Designing a nanobody against a Clostridium perfringens acyl carrier protein

The target is an acyl carrier protein from Clostridium perfringens, possibly a single domain of it.

Target sequence: MNKKEILVEVQNIFKKLGVDYEEFSVLTNNPELDSLMLMSIIVELEVTFDIEIPEEYLNEDFFLSLDNIVDNIFNIMNCQNNED

Starting nanobody sequence: QVQLVESGGGLVQAGDSLTLSCAASGRTDSIRVVGWFRQHPGKEREFVASIDLRRGIKYYADSVKGRFTISRDDVKNMVYLQMNSLKPEDTAVYYCAAVAVEESGGVYHVTSYWGQGTQVTVSS

A model of the two together, with the target as the first chain:
């Protein structure tokens, strides 16, 4: 799966959850972050890409930009050799 | 489907400790994350704490860090919120929530579930 395809799926997840990414990325840099929404996005990413996101990726930088999300997913998928 | 039931709420004095329990039943193997939220009178629900059941990672709101601890018992399908050094501002209805992955017709769905809530009242 290439980064362009990953980007489309990430945008679909945000649309499915009713989340405007621009507003979301501002919120993830704010201590008032809605952690249920964050938990749901993480679970959606893992299910969609059939991956297990390592703990070291679950930080503020992961959600810094759409490019960061896509790059991190791409790297995780290549490391885990997505069998399913 | 998943059902969540909170228990352990009550009336306590400032400085006291209290443990809330969240009992999960049904398709509990589908649960990936459990969280605690609270709702102060006349306000919206706010995040308190959560635990990622696959990784064991725990998250806390700044207002409760160092005072509250989330934990789990996988055998009993229970998640606990240990609340220490309680303050009057901790007074709220506390809700358990879960994020689950469920299969239907070969398709996976991410679904959220909520408990009914348990009242915690902290008097000065």
């Amino acid at each position: 799966m290439n980064k362009k395809e990953i980007l489309v799926e990430v945008q679909n997840i945000f649309k499915k959850l009713g989340v405007d990414y621009e507003e979301f990325s501002v919120l993830t840099n704010n201590p008032e972050l809605d952690s249920l929404m964050l938990m749901s996005i993480i679970v959606e990413l893992e299910v969609t890409f059939d991956i297990e996101i390592p703990e070291e990726y679950l930080n503020e930088d992961f959600f810094l930009s759409l490019d960061n999300i896509v790059d991190n997913i791409f790297n995780i998928m290549n490391c885990q050799n997505n069998e399913d | 489907q998943v059902q969540l039931v909170e228990s352990g709420g009550g009336l306590v004095q400032a400085g006291d400790s209290l443990t809330l329990s969240c009992a999960a039943s049904g398709r509990t193997d589908s649960i990936r994350v459990v969280g605690w939220f609270r709702q102060h009178p006349g306000k919206e629900r706010e995040f308190v704490a959560s635990i990622d059941l696959r990784r064991g990672i725990k998250y806390y709101a700044d207002s409760v860090k160092g005072r509250f601890t989330i934990s789990r018992d996988d055998v009993k399908n229970m998640v606990y919120l240990q609340m220490n050094s309680l303050k009057p501002e901790d007074t709220a209805v506390y809700y358990c929530a879960a994020v689950a992955v469920e299969e239907s017709g070969g398709v996976y769905h991410v679904t959220s579930y909520w408990g009914q809530g348990t009242q915690v009242t902290v008097s000065s």

The site is largely helical. On the target, hydrophobic Leu36, Met39, Ile42, Val43 and Val47 lie among Ser35, Ser40, Glu44 and Glu46, and a neighbouring stretch runs from Glu52 to Leu58. Numbering is sequential along each chain, with no antibody scheme.

Every structure and outcome here is computed, not measured, with effects on binding predicted from modelled interfaces. Each trial edits the binder and is compared with the incumbent, the best design so far, which is initially the starting nanobody.

What happens with Tyr59Phe in CDR2 and Ser112Gly in CDR3?

Prediction: The pair ranks about level with the incumbent and is set aside. Without its hydroxyl, the ring at binder position 59 goes from grazing target Leu58 to packing against it. Position 112 trades a faint contact with target Ser40 for one with Leu36. Binder Asp52 also comes near target Glu46, and these like charges may offset the closer packing.

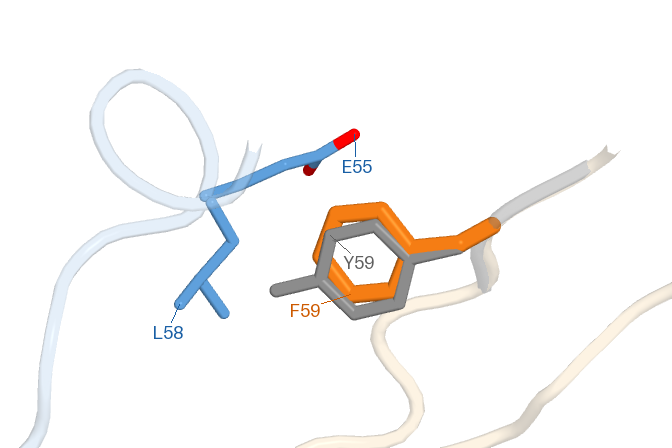
Tyr59Phe near target Glu55 and Leu58, with the old binder laid onto the new pose; in close-ups the old side chain is gray, the new one orange and the target's residues blue. Here and below, any dashes link polar atoms that lie close in one sampled model; the description keeps to bonds found in a majority of the models.

How about Arg32Ser in CDR1 with Arg55Trp in CDR2?

Prediction: These edits are predicted to diminish binding sharply, and neither is kept. Binder Arg32 rests on target Val43, while binder Arg55 forms a salt bridge with target Glu46 and a hydrogen bond to the backbone of Ile53. The variant cannot be placed reliably. Losing two positive charges beside an acidic surface is a plausible cause, as is tryptophan's bulk.

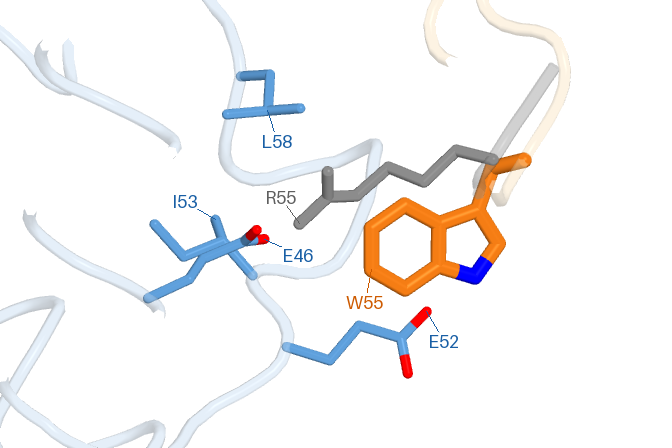
Arg55Trp near target Glu46, Glu52, Ile53 and Leu58, with the variant laid onto the earlier pose.

What comes of Val33Ile in CDR1 and Ser50Val in CDR2?

Prediction: The ranking hardly moves, so the incumbent stays. Both original residues lie against target Met39. The longer Ile33 reaches target Val43 as well, but Val50 only brushes Met39. Even a new salt bridge from binder Arg54 to target Glu52 brings no net advantage.

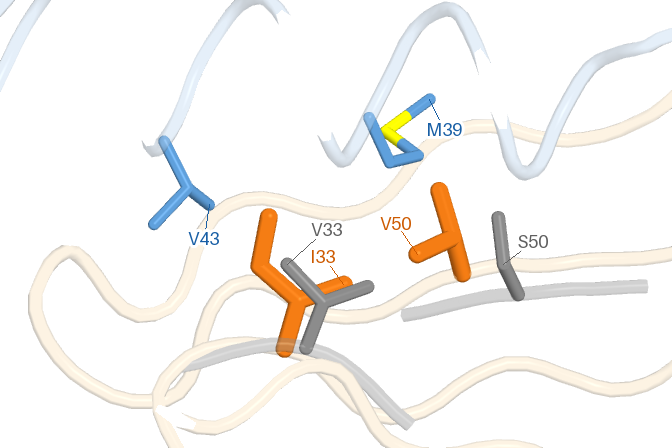
Val33Ile and Ser50Val near target Met39 and Val43.

Where do Ile57Asn in CDR2 and Val110Asn in CDR3 take the design?

Prediction: They are expected to hurt, and are discarded. Binder Ile57 packs against target Glu55, and binder Val110 against target Val43 and Glu44. With asparagines in their place, no dependable pose emerges. An amide gives up bonds to water when buried, so it may be a poor substitute at either position.

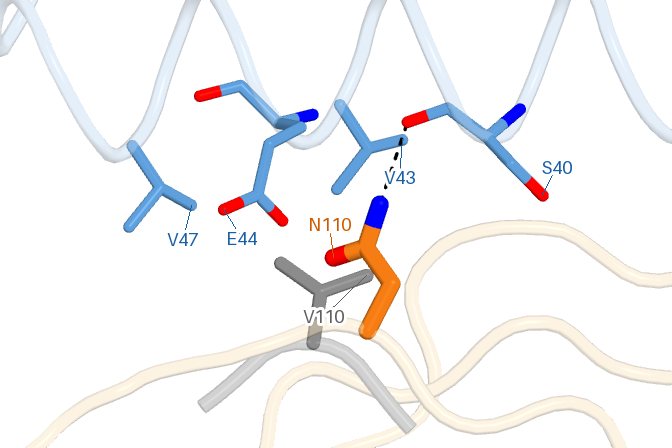
Val110Asn near target Ser40, Val43, Glu44 and Val47.

What if Ile57Asn is paired with Arg55Glu, also in CDR2?

Prediction: This variant ranks far worse and is dropped. Its placement is again uncertain. Besides replacing the isoleucine on target Glu55, it puts a negative charge where arginine paired with target Glu46, and that carboxylate cannot donate a hydrogen bond to the Ile53 backbone. Repulsion may explain the steeper fall, though neither edit is tested alone.

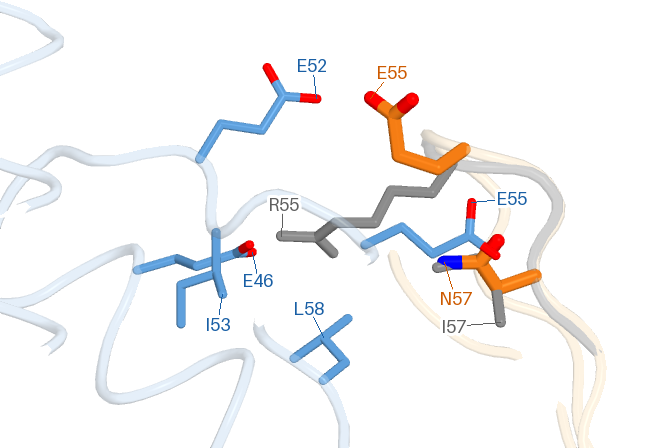
Arg55Glu and Ile57Asn near target Glu46, Ile53 and Glu55, with the variant laid onto the earlier pose.

How does the binder respond to Ile57Val in CDR2 and Val110Ile in CDR3?

Prediction: Little change in binding is expected, and the incumbent holds. Val57 still meets target Glu55, and Ile110 still covers target Val43 and Glu44. Given the asparagine results, branched hydrophobic character seems to matter more here than one carbon either way.

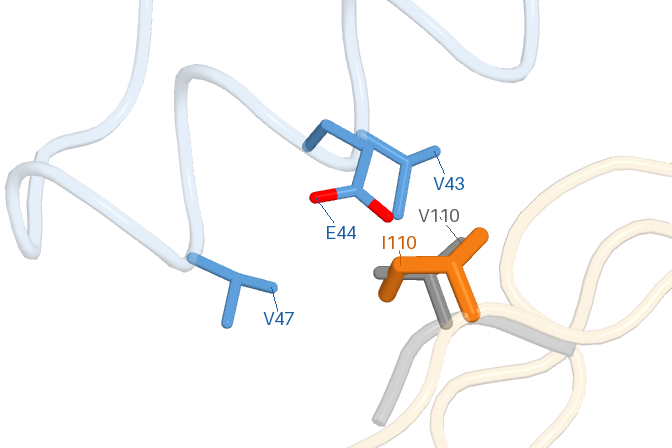
Val110Ile near target Val43, Glu44 and Val47.

What follows from Arg55Tyr in CDR2 and Ser112Glu in CDR3?

Prediction: The two designs rank much alike, so the edits are not adopted. Tyr55 gives up the salt bridge to target Glu46, but keeps the hydrogen bond to the Ile53 backbone and packs on target Glu55 and Leu58. Glu112, like the serine, only skims target Ser40. Binder Val33, Phe37 and Asp52 gain contacts with target Leu36, Asp34 and Met39, respectively. A positive charge at binder position 55 thus appears dispensable when other contacts compensate.

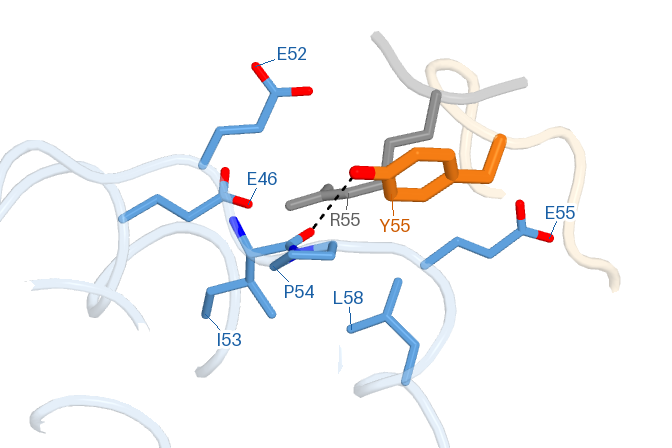
Arg55Tyr near target Glu46, Ile53, Glu55 and Leu58.

What is the effect of Arg55Lys in CDR2 with Val99Ile in CDR3?

Prediction: Together they are predicted to boost binding, and the variant becomes the incumbent. Lys55 preserves both the salt bridge to target Glu46 and the bond to the Ile53 backbone, and also leans on target Glu52. Where Val99 met only target Val43, Ile99 spans Leu36, Met39, Ser40 and Val43. Fuller coverage of this mostly hydrophobic face is an appealing explanation, but the edits share the credit. The gain comes despite binder Asp52 approaching target Glu46.

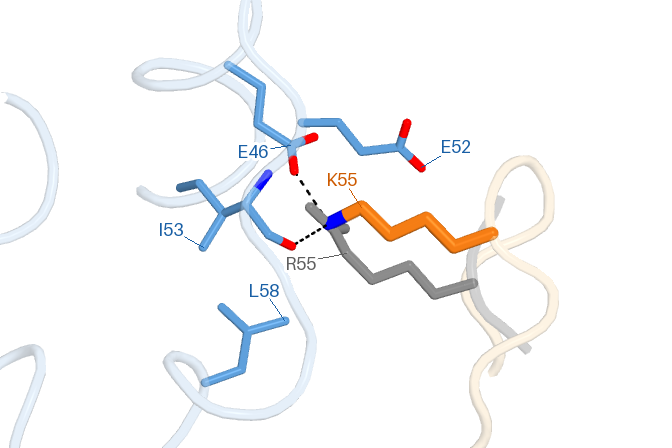
Arg55Lys near target Glu46, Glu52, Ile53 and Leu58.

How do Val33Ala in CDR1 and Tyr59Ser in CDR2 fare?

Prediction: They rank worse and are left behind. Ala33 actually sits more closely on target Met39 than the valine did. Ser59, however, loses tyrosine's packing on target Leu58 and just grazes Ser35. Binder Phe47 and Ser50 come off target Met39 as Asp52 moves onto it, and binder Phe37 and Phe47 meet target Asp34. The smaller side chains may let the interface slip into a poorer arrangement.

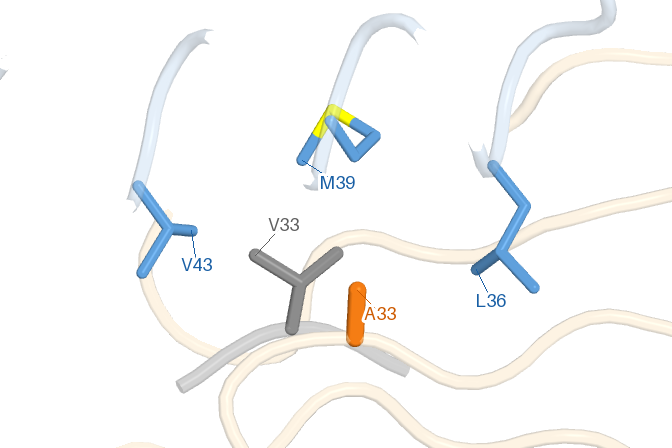
Val33Ala near target Leu36, Met39 and Val43.

What do Ala97Val and Tyr108Asp, both in CDR3, do?

Prediction: Binding is predicted to stay about the same, and the incumbent remains. Though larger than alanine, Val97 has less contact with target Leu36. Asp108 stays against target Val47, so that contact does not require a ring. Binder Arg54 gains a salt bridge to target Glu52 while Ile99 loses target Ser40, perhaps an even trade.

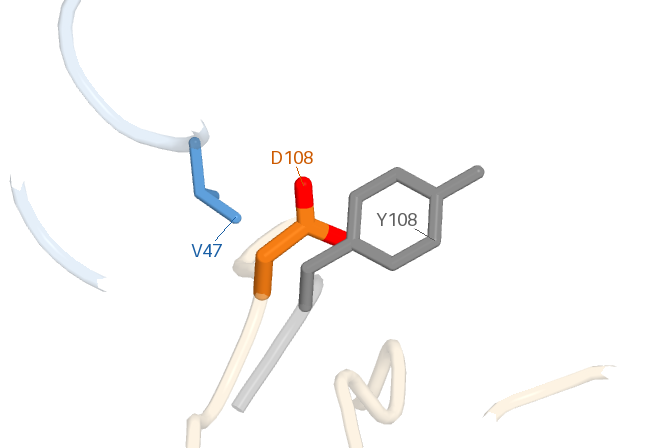
Tyr108Asp near target Val47.

How does Val33Ala in CDR1 combine with Lys55Pro in CDR2?

Prediction: The combination is expected to hurt badly and is rejected. No trustworthy pose is found. Binder Val33 has only light contact with target Met39 and Val43, whereas Lys55 engages target Glu46, Glu52 and Ile53. Proline offers neither charge nor a hydrogen bond donor, and it constrains the loop. It is the likelier culprit, although Val33Ala has now appeared in two losing pairs.

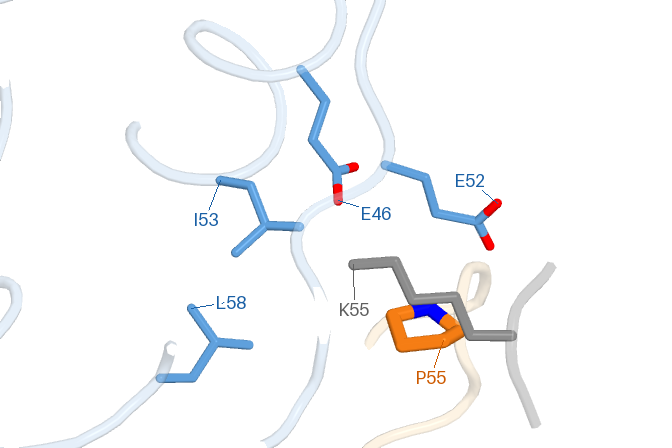
Lys55Pro near target Glu46, Glu52, Ile53 and Leu58, shown in close-up.

And Arg32Ile in CDR1 with Tyr59Phe in CDR2?

Prediction: The variant ranks far worse, leaving the incumbent in place. In the incumbent, binder Arg32 lies on target Val43 and Tyr59 on target Leu58; the variant has no convincing placement. Tyr59Phe was tolerated in an earlier pair, so suspicion falls on Arg32Ile. Arginine's reach or charge may supply something that a hydrophobic group alone cannot.

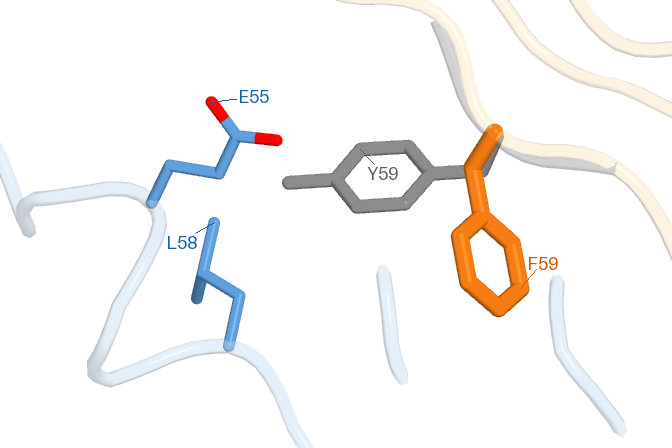
Tyr59Phe near target Glu55 and Leu58, with the variant laid onto the earlier pose.

What about Arg32Val in CDR1 and Ile99Asn in CDR3?

Prediction: A large loss of binding is predicted, and the edits go no further. The pose is too uncertain to read. Arginine again leaves target Val43, while a polar amide replaces the isoleucine covering target Leu36, Met39, Ser40 and Val43. Either could account for the loss.

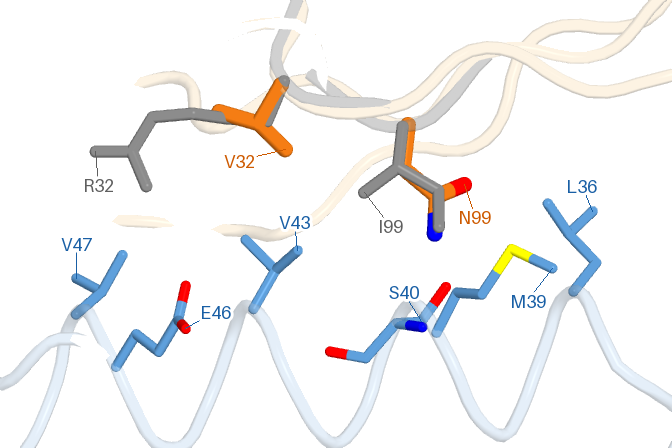
Ile99Asn and Arg32Val near target Leu36, Met39, Ser40 and Val43, with the variant laid onto the earlier pose.

What results from Glu103Tyr and Tyr108His, both in CDR3?

Prediction: The pair is expected to help, and both edits enter the incumbent. Binder Glu103 has no lasting contact with the target, and Tyr103 just brushes target Val47. His108 retains the packing on Val47 and adds a hydrogen bond to target Glu44. A ring that also donates a hydrogen bond suits this border between hydrophobic and acidic residues. Removing the negative charge at binder position 103 may contribute too.

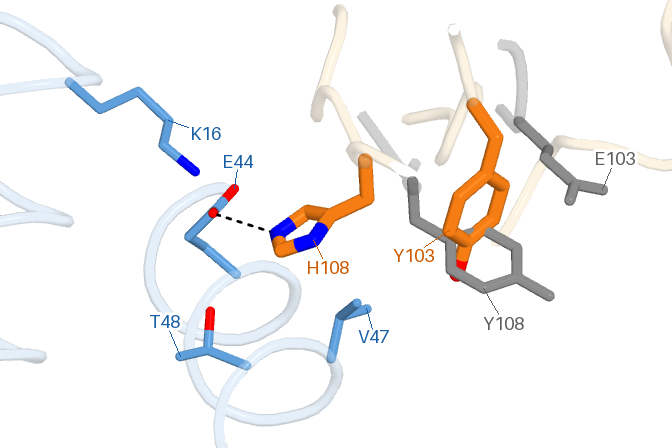
Tyr108His and Glu103Tyr near target Lys16, Glu44, Val47 and Thr48.

What happens when CDR2 takes Asp52Phe and Tyr59Met?

Prediction: This design ranks better and takes over as the incumbent. Binder Asp52 sat near the like charge of target Glu46, whereas Phe52 packs on target Met39 and Ile42. Met59 touches target Leu58 only lightly, as the tyrosine did in the preceding design, and binder Ile57 now packs there. Binder Arg32 and Lys55 both lose salt bridges to target Glu46. Exchanging repulsion for hydrophobic contact plausibly outweighs that loss, though Asp52Phe is not tested alone.

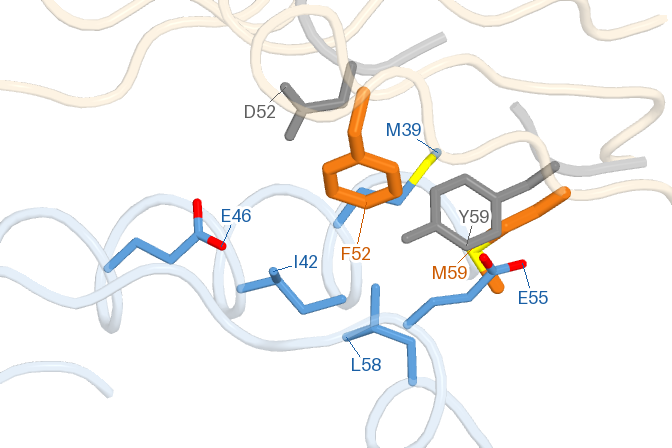
Asp52Phe and Tyr59Met near target Met39, Ile42, Glu46 and Leu58.

How do Ser50Phe in CDR2 and Ser112Thr in CDR3 compare with the incumbent?

Prediction: They rank roughly equal to it and are not retained. Phe50 adds target Ser35 to the serine's contact with Met39, and Thr112 keeps the contact with target Leu36. Binder Lys55 regains its salt bridge to target Glu46, but binder Phe37 and Phe47 lose Met39. The new ring seems to displace existing packing about as much as it adds its own.

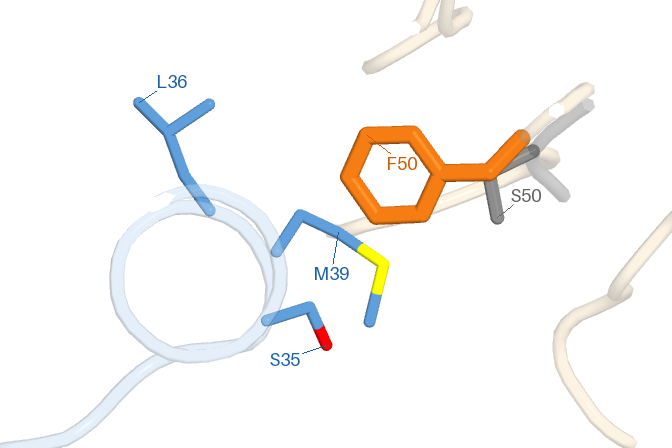
Ser50Phe near target Ser35, Leu36 and Met39.

What do we get from Ser50Lys in CDR2 and Ile99Leu in CDR3?

Prediction: The edits are predicted to diminish binding greatly and are set aside. Lys50 still lies on target Met39, but brings a charge to a hydrophobic spot. Leu99, branched differently from isoleucine, keeps target Leu36, Met39 and Ser40 but misses Val43. Binder Phe37 loses target Leu36, and binder Phe47 and Phe52 lose Met39. This disrupted aromatic packing probably outweighs the new contact of binder Val33 with Met39 and the hydrogen bond from binder His108 to target Lys16.

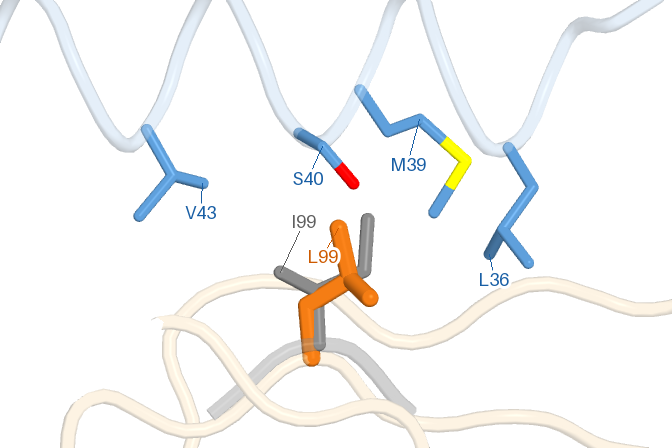
Ile99Leu near target Leu36, Met39, Ser40 and Val43.

The best design overall carries Asp52Phe, Arg55Lys, Tyr59Met, Val99Ile, Glu103Tyr and Tyr108His. It ranks far better than the start, and its predicted interface is moderately confident.

Final sequence: QVQLVESGGGLVQAGDSLTLSCAASGRTDSIRVVGWFRQHPGKEREFVASIFLRKGIKMYADSVKGRFTISRDDVKNMVYLQMNSLKPEDTAVYYCAAIAVEYSGGVHHVTSYWGQGTQVTVSS

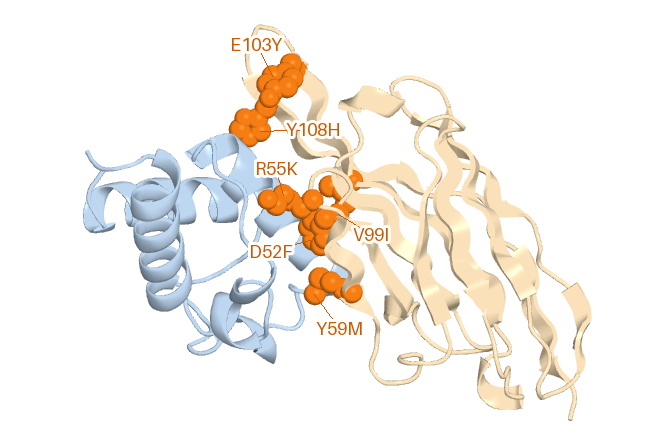
The whole final complex, with the target pale blue, the binder pale orange and side chains that differ from the start as orange spheres.

What does this target want from a binder? The predictions favor hydrophobic cover for its helical face. Binder Ile99 spans target Leu36 to Val43, Phe52 covers Met39 and Ile42, and framework Phe37, Phe47 and Trp114 pack around Leu36 and Met39. Small Ser50 leaves room for that packing. Branched hydrophobic side chains suit binder positions 57, 101 and 110, against target Glu55 and Leu58, Val47, and Val43, respectively.

At the acidic edges, the predictions favor hydrogen bond donors and positive charge. Binder His108 bonds to target Glu44, and binder Arg54 and Lys55 end up paired with target Glu52. Binder Arg32 is worth keeping, since every variant lacking it ranks far worse.

They disfavor, on the binder, an acid at position 52 or 55, proline or tryptophan at 55, asparagine at 57, 99 or 110, lysine at 50 together with leucine at 99, and alanine at 33. Because all edits come in pairs, these preferences for individual positions remain inferences.